A nanobody against a cystatin domain-containing protein from Dovyalis caffra

Target, the cystatin domain-containing protein or one domain of it: MTVMMVDAVLPGWTPIEDLKDKHVVDIANFAITEYNKEAQAKLELDCVVKGDSLQVKTGALYRLVLAVKEEPDKKYVTGVYESLNNFKTLVYFDPDEVN

Starting nanobody, numbered sequentially along the chain: EVQLLESGGGLVQAGDSLRLSCAASGRTFSILVMGWFRQAPGKEREFVAAIFWYDSDTYYADSVKGRFTISRDNAKNTVYLQMNSLKPEDTAIYYCAAKSVSSYDSTLTPDSNWYWGQGTQVTVSS

The two are predicted to dock like this:
Amino acid sequence: MTVMMVDAVLPGWTPIEDLKDKHVVDIANFAITEYNKEAQAKLELDCVVKGDSLQVKTGALYRLVLAVKEEPDKKYVTGVYESLNNFKTLVYFDPDEVN
Amino acid sequence: EVQLLESGGGLVQAGDSLRLSCAASGRTFSILVMGWFRQAPGKEREFVAAIFWYDSDTYYADSVKGRFTISRDNAKNTVYLQMNSLKPEDTAIYYCAAKSVSSYDSTLTPDSNWYWGQGTQVTVSS
């Protein structure tokens, strides 16, 4: 086994320090808007609880944990891809089942 | 959930080429990286090659560099492994693997953080 010959092949995700940054909040709202359309839901962002990002050659990936209004005991996890042209794609949006 | 189906394995002679395919289905837009691992009889599963879904960066084990090429066709959610100059030492079950954007594990360890295909046998005779 060639252990460690390709360690760090997947670049590390960088924690997001300012969770109230306008761009981060915009990503969160994009994710909720797309989820609401797909699931015929009416979630509303309360806050971004935590997140990280990964830069790639074609843009950036964001992973966020979201709190929504009127659901105090429920969190959601979401991934969003943003291209260099600021085109956003919802990668996943799921209930956070980490207990 | 992502499902992976390998094809293209077979019996070839040393020096021959072979091309493996892996078709992904399910939540395929959540894929961060796809690749290939292999397991020879009596040995542990080992990394062979990987391709990043969002920027097409590729990674190879030293033992296959220059002989194997990983590529992908995003329209078909499929990755390919072109294996040239095959050696008897390349004989193994080759497993397609995928890791999701949502996975917090960033290693190439062949563990449950990957979605796995069922494997396809490649046998290289001298």

All structures and binding outcomes here were predicted by computation, and none was measured in the laboratory.

The first variant carried F29S+D105S. In the parent, the best design at each stage, F29 of CDR1 lay against target V91, while D105 of CDR3 had no stable partner. Predicted binding was essentially unchanged, and the parent was kept. S29 only grazed V91 and S105 remained free, suggesting that the aromatic contact contributed little.

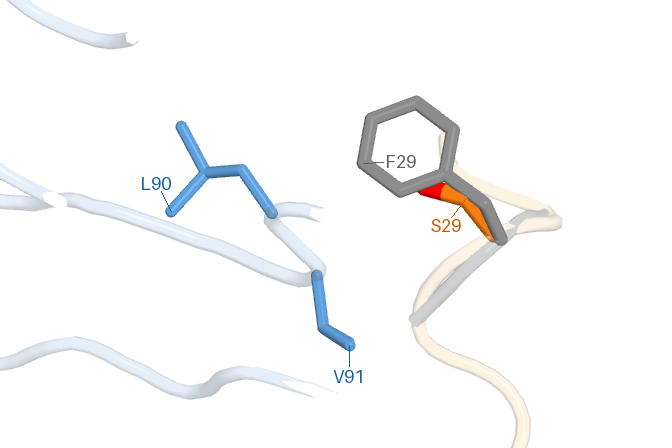
F29S beside target L90 and V91, with the old side chain in gray, the new one in orange and target residues in blue. The close-ups each come from a single predicted structure, whose polar contacts are dashed; the text counts only contacts that most of the models share.

Next came F52N+K99V+V101L+S106N. Binder F52, in CDR2, covered target L10, P11, L54 and V56. In CDR3, V101 nestled among target W13, L61, R63, V91 and Y92, while K99 and S106 brushed L10. The result was a large predicted loss. The binder shifted: V99 met L10, but L101 left L61 and N52 found no lasting contact. A small polar amide was probably a poor cover for the nonpolar patch under F52.

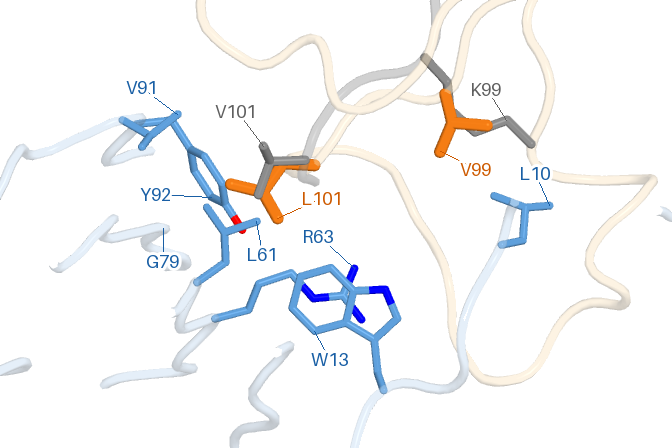
V101L and K99V with target L10, W13, L61, R63, V91 and Y92.

In V33A+Y54F+D57S+S106T, binder V33 and S106 had bordered target L10, and D57 had formed a salt bridge with target K57. Binder Y54 had rested on target V56, L61 and Y81, with a backbone hydrogen bond to T58. Predicted binding fell sharply. F54 kept that bond, but the salt bridge vanished, and in the altered pose binder V101 left target W13. Either loss may have mattered.

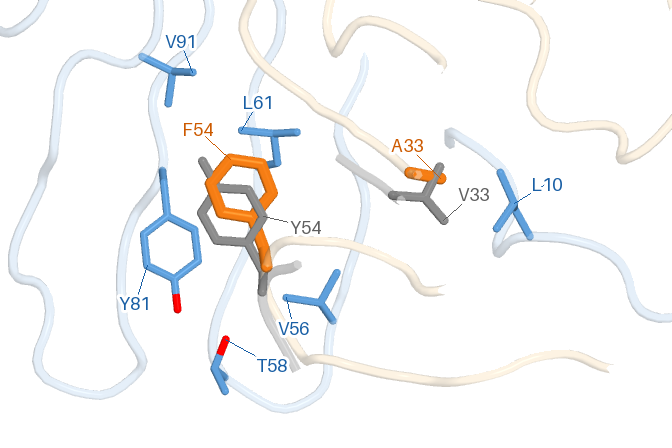
Y54F and V33A with target L10, V56, T58, L61 and Y81.

F52N+V101F replaced the ring over target L10 and P11 and the valine beside target W13 and Y92. A large predicted loss followed. F101 kept the valine's partners and added target G79, whereas N52 scarcely reached P11. The contacts pointed to position 52, although neither replacement was tested alone.

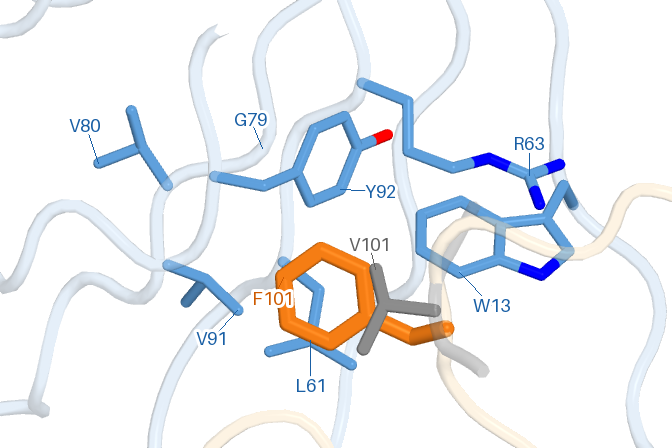
V101F among target W13, L61, R63, G79, V91 and Y92.

F52G+D55R altered the same ring and the CDR2 aspartate lying against target V56 and K57. This gave a large predicted loss. G52 held no contact, R55 lay on target P11 and V56, and binder Y54 lost its bond to target T58. Removing the ring and bringing a positive charge near K57 were both plausible causes.

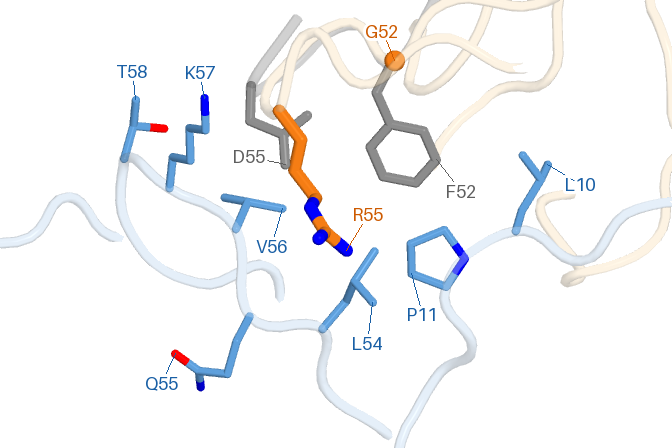
D55R and F52G with target L10, P11, L54, V56 and K57.

L32Q+D55T paired a replacement at that aspartate with one in CDR1, where L32 lightly touched target L54 and L61. The predicted loss was large. The binder could not be placed reliably, so no new contacts could explain it, though glutamine would be expected to suit those leucines poorly.

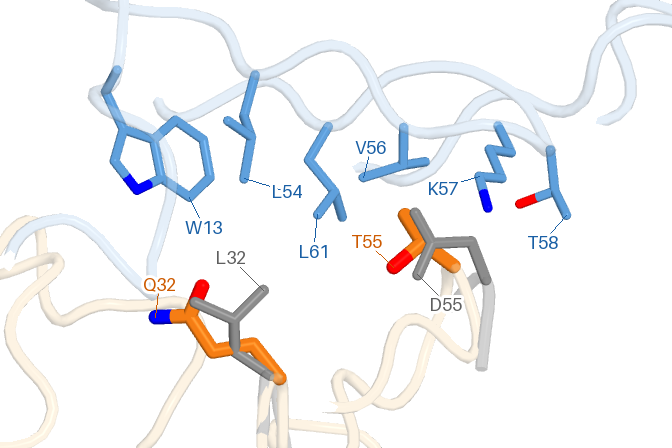
D55T and L32Q laid onto the parent's pose, near target L54, V56, K57 and L61.

V33T+D55V+K99R+S103F involved binder V33 and K99 by target L10, D55 by target K57, and S103, which shared a backbone hydrogen bond with target R63. It brought a large predicted loss. The binder moved, with F103 spreading over target K50, G51, R63, V65 and V77, while T33 and R99 were left without partners. The new aromatic contacts apparently could not offset the disruption elsewhere.

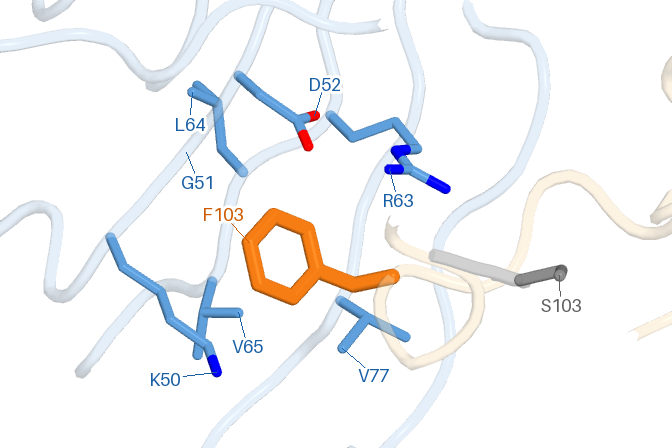
S103F with target K50, G51, R63, V65 and V77, the old binder laid onto the new pose.

S103E+L108H changed the serine bonded to target R63 and a CDR3 leucine that skimmed target V6 and V9. The prediction was a large loss. In a displaced pose, H108 grazed target K50, and E103 lay on target Y92 near the like charge of D94. That repulsion may have contributed, as may the loss of the backbone bond between binder V101 and target R63.

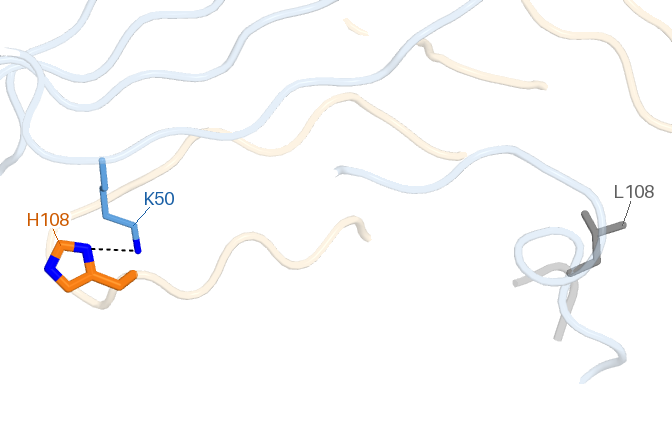
L108H near target K50, the old binder laid onto the new pose.

F29Y+Y54R replaced the ring on target V91 and the tyrosine on target V56, L61 and Y81. It produced a predicted gain and became the parent. Y29 stayed on V91, but R54 had no stable contact, so the replaced residues did not explain the gain. It may have come from elsewhere: binder Y59 settled on target L10, and binder S102 and Y104 formed backbone hydrogen bonds with target R63 and P11, respectively, even as binder F52 left target L54 and V56.

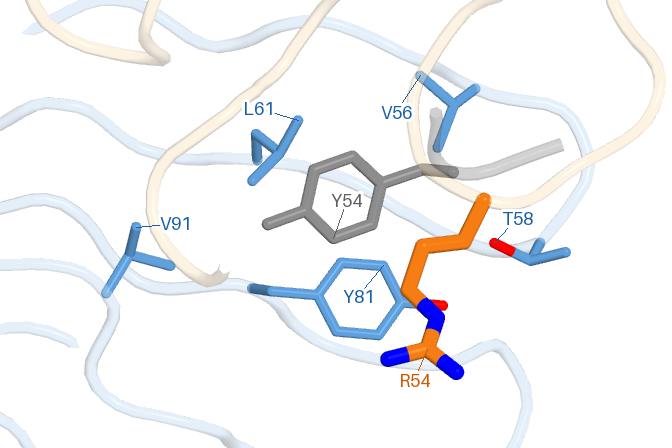
Y54R with target V56, T58, L61, Y81 and V91.

Y29S+S30I+R54Y+S102I followed. Binder Y29 had lain on target V91, S30 had grazed it, R54 had been unengaged, and S102 had contacted target R63 and Y92. A predicted gain made this variant the parent. The restored Y54 regained target T58, L61 and Y81, while S29 and I30 made only glancing contact. I102 kept the backbone bond to R63 and offered Y92 a nonpolar side chain. Better hydrophobic packing at 54 and 102 was a likely reason, though neither was isolated.

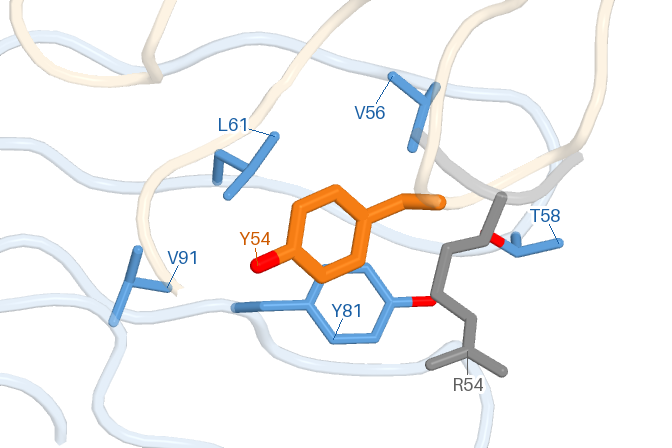
R54Y with target V56, T58, L61, Y81 and V91.

I102L+Y104N altered two CDR3 residues. I102 had engaged target R63 and Y92, and Y104 had lain on target W13 and L54, with backbone hydrogen bonds to P11 and W13. The variant showed a predicted loss. L102 retained Y92 but not the bond to R63, and N104 bonded to R63 instead of its former partners. Asparagine probably could not replace the tyrosine's broad ring.

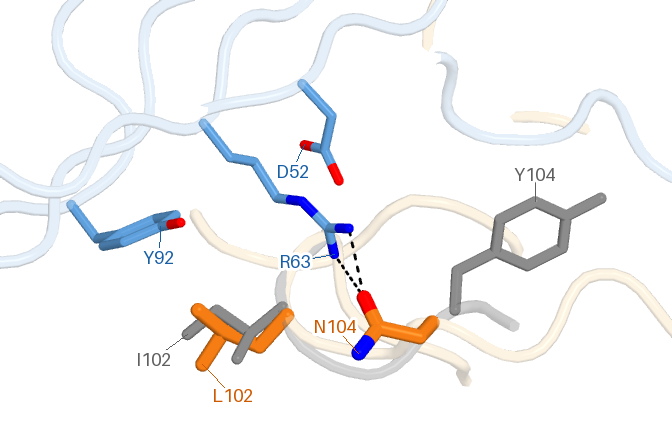
Y104N and I102L with target D52, R63 and Y92, the old binder laid onto the new pose.

Y59A+Y104E replaced two binder tyrosines, one on target V6, A8 and L10, the other on target W13 and L54. The outcome was a large predicted loss. Neither A59 nor E104 kept a stable contact. Alanine was presumably too short, and glutamate too polar, for these largely nonpolar surfaces.

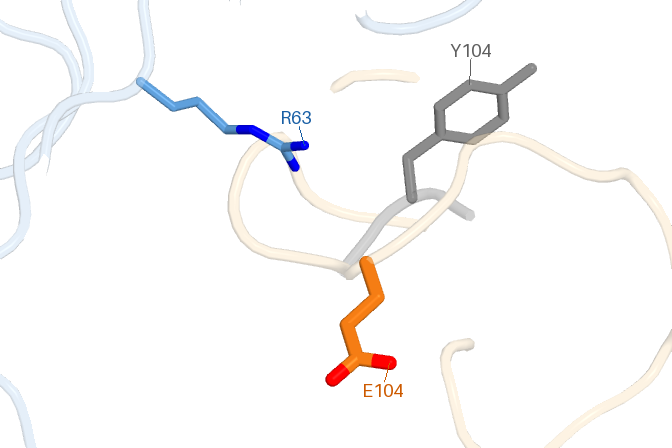
Y104E near target R63, the old binder laid onto the new pose.

In V101F+S106E+L108I+T109P, binder V101 had occupied the site by target W13 and Y92, S106 had bonded to the W13 backbone, L108 had rested on target L10, and T109 had been free. The predicted loss was large. F101 again added target G79, but the pose changed and E106, I108 and P109 all lacked contacts. Detachment of this stretch of CDR3 was a plausible cause.

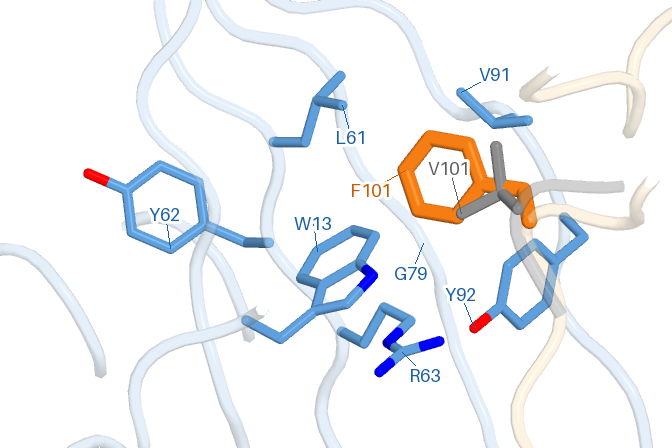
V101F among target W13, L61, R63, G79, V91 and Y92.

S29G+F52P changed the serine at the edge of target V91 and the ring that now rested on target P11. This led to a predicted loss. G29 still brushed V91, and P52 met target V9 and L10 in a shifted pose. Proline's nonpolar ring may have partly substituted for phenylalanine, but binder F47 lost target V6.

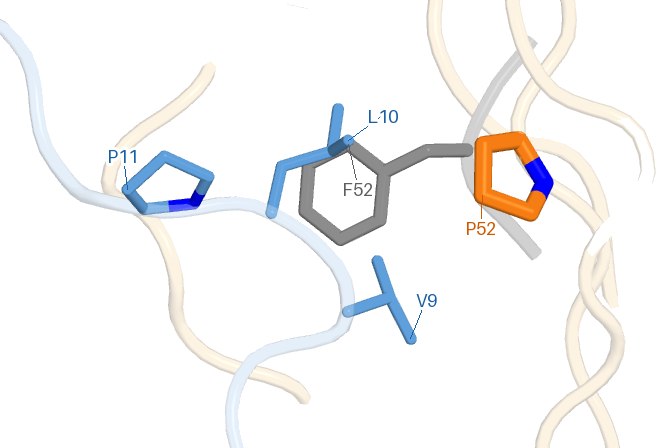
F52P with target V9, L10 and P11.

R27K+F52W involved the CDR1 arginine paired with target D94 and the phenylalanine on target P11. A large predicted loss resulted. K27 preserved the salt bridge, W52 kept P11 and added target L54, and binder D55 slipped off target T58. These modest changes did not explain so large an effect.

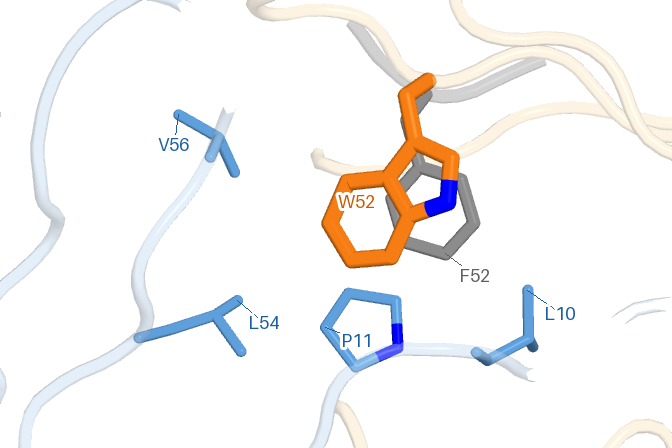
F52W with target L10, P11, L54 and V56.

Y54E+Y59R+T107I+L108I replaced binder Y54 on target L61 and Y81, Y59 on target V6, A8 and L10, and T107 and L108 beside L10. The variant gave a large predicted loss. No dependable pose emerged, so any reason was tentative, but exchanging both rings for charges probably removed too much nonpolar packing.

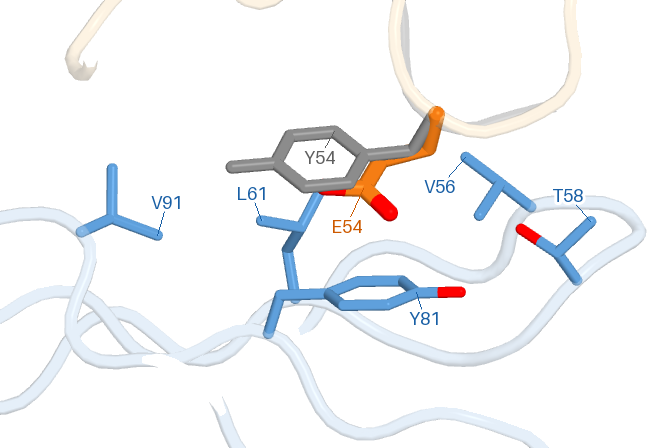
Y54E laid onto the parent's pose, near target V56, T58, L61 and Y81.

The best design was the Y29S+S30I+R54Y+S102I variant, which differed from the start by only F29S+S30I+S102I. It showed a large predicted gain over the start, with a confidently modelled interface.

Its sequence: EVQLLESGGGLVQAGDSLRLSCAASGRTSIILVMGWFRQAPGKEREFVAAIFWYDSDTYYADSVKGRFTISRDNAKNTVYLQMNSLKPEDTAIYYCAAKSVISYDSTLTPDSNWYWGQGTQVTVSS

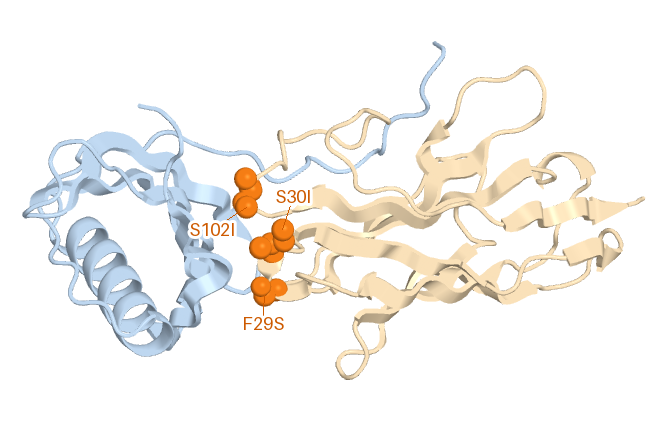
The final complex, with the target in pale blue, the binder in pale orange and side chains differing from the start as orange spheres.

The predictions favored nonpolar cover for the target's N-terminal loop and neighboring strands. In CDR3, this meant a compact V101 among target W13, L61, R63, V91 and Y92, I102 on Y92, an aromatic Y104 on W13 and L54, and L108 on L10. Backbone hydrogen bonds to target R63, P11 and W13 secured that loop. In CDR2, the favored residues were F52 on target P11, Y59 on V6, A8 and L10, and Y54 on L61 and Y81, although arginine at 54 was tolerated in one setting. Binder D55 and D57 complemented target K57, and binder R27 paired with target D94.

Binder position 29 needed no ring. The predictions argued against replacing binder F52, even with tryptophan, and against stripping the rings from 59 and 104, removing the acid at 55, enlarging 101 or placing an acid near target D94. Because replacements always came in groups, each of these preferences remained an inference.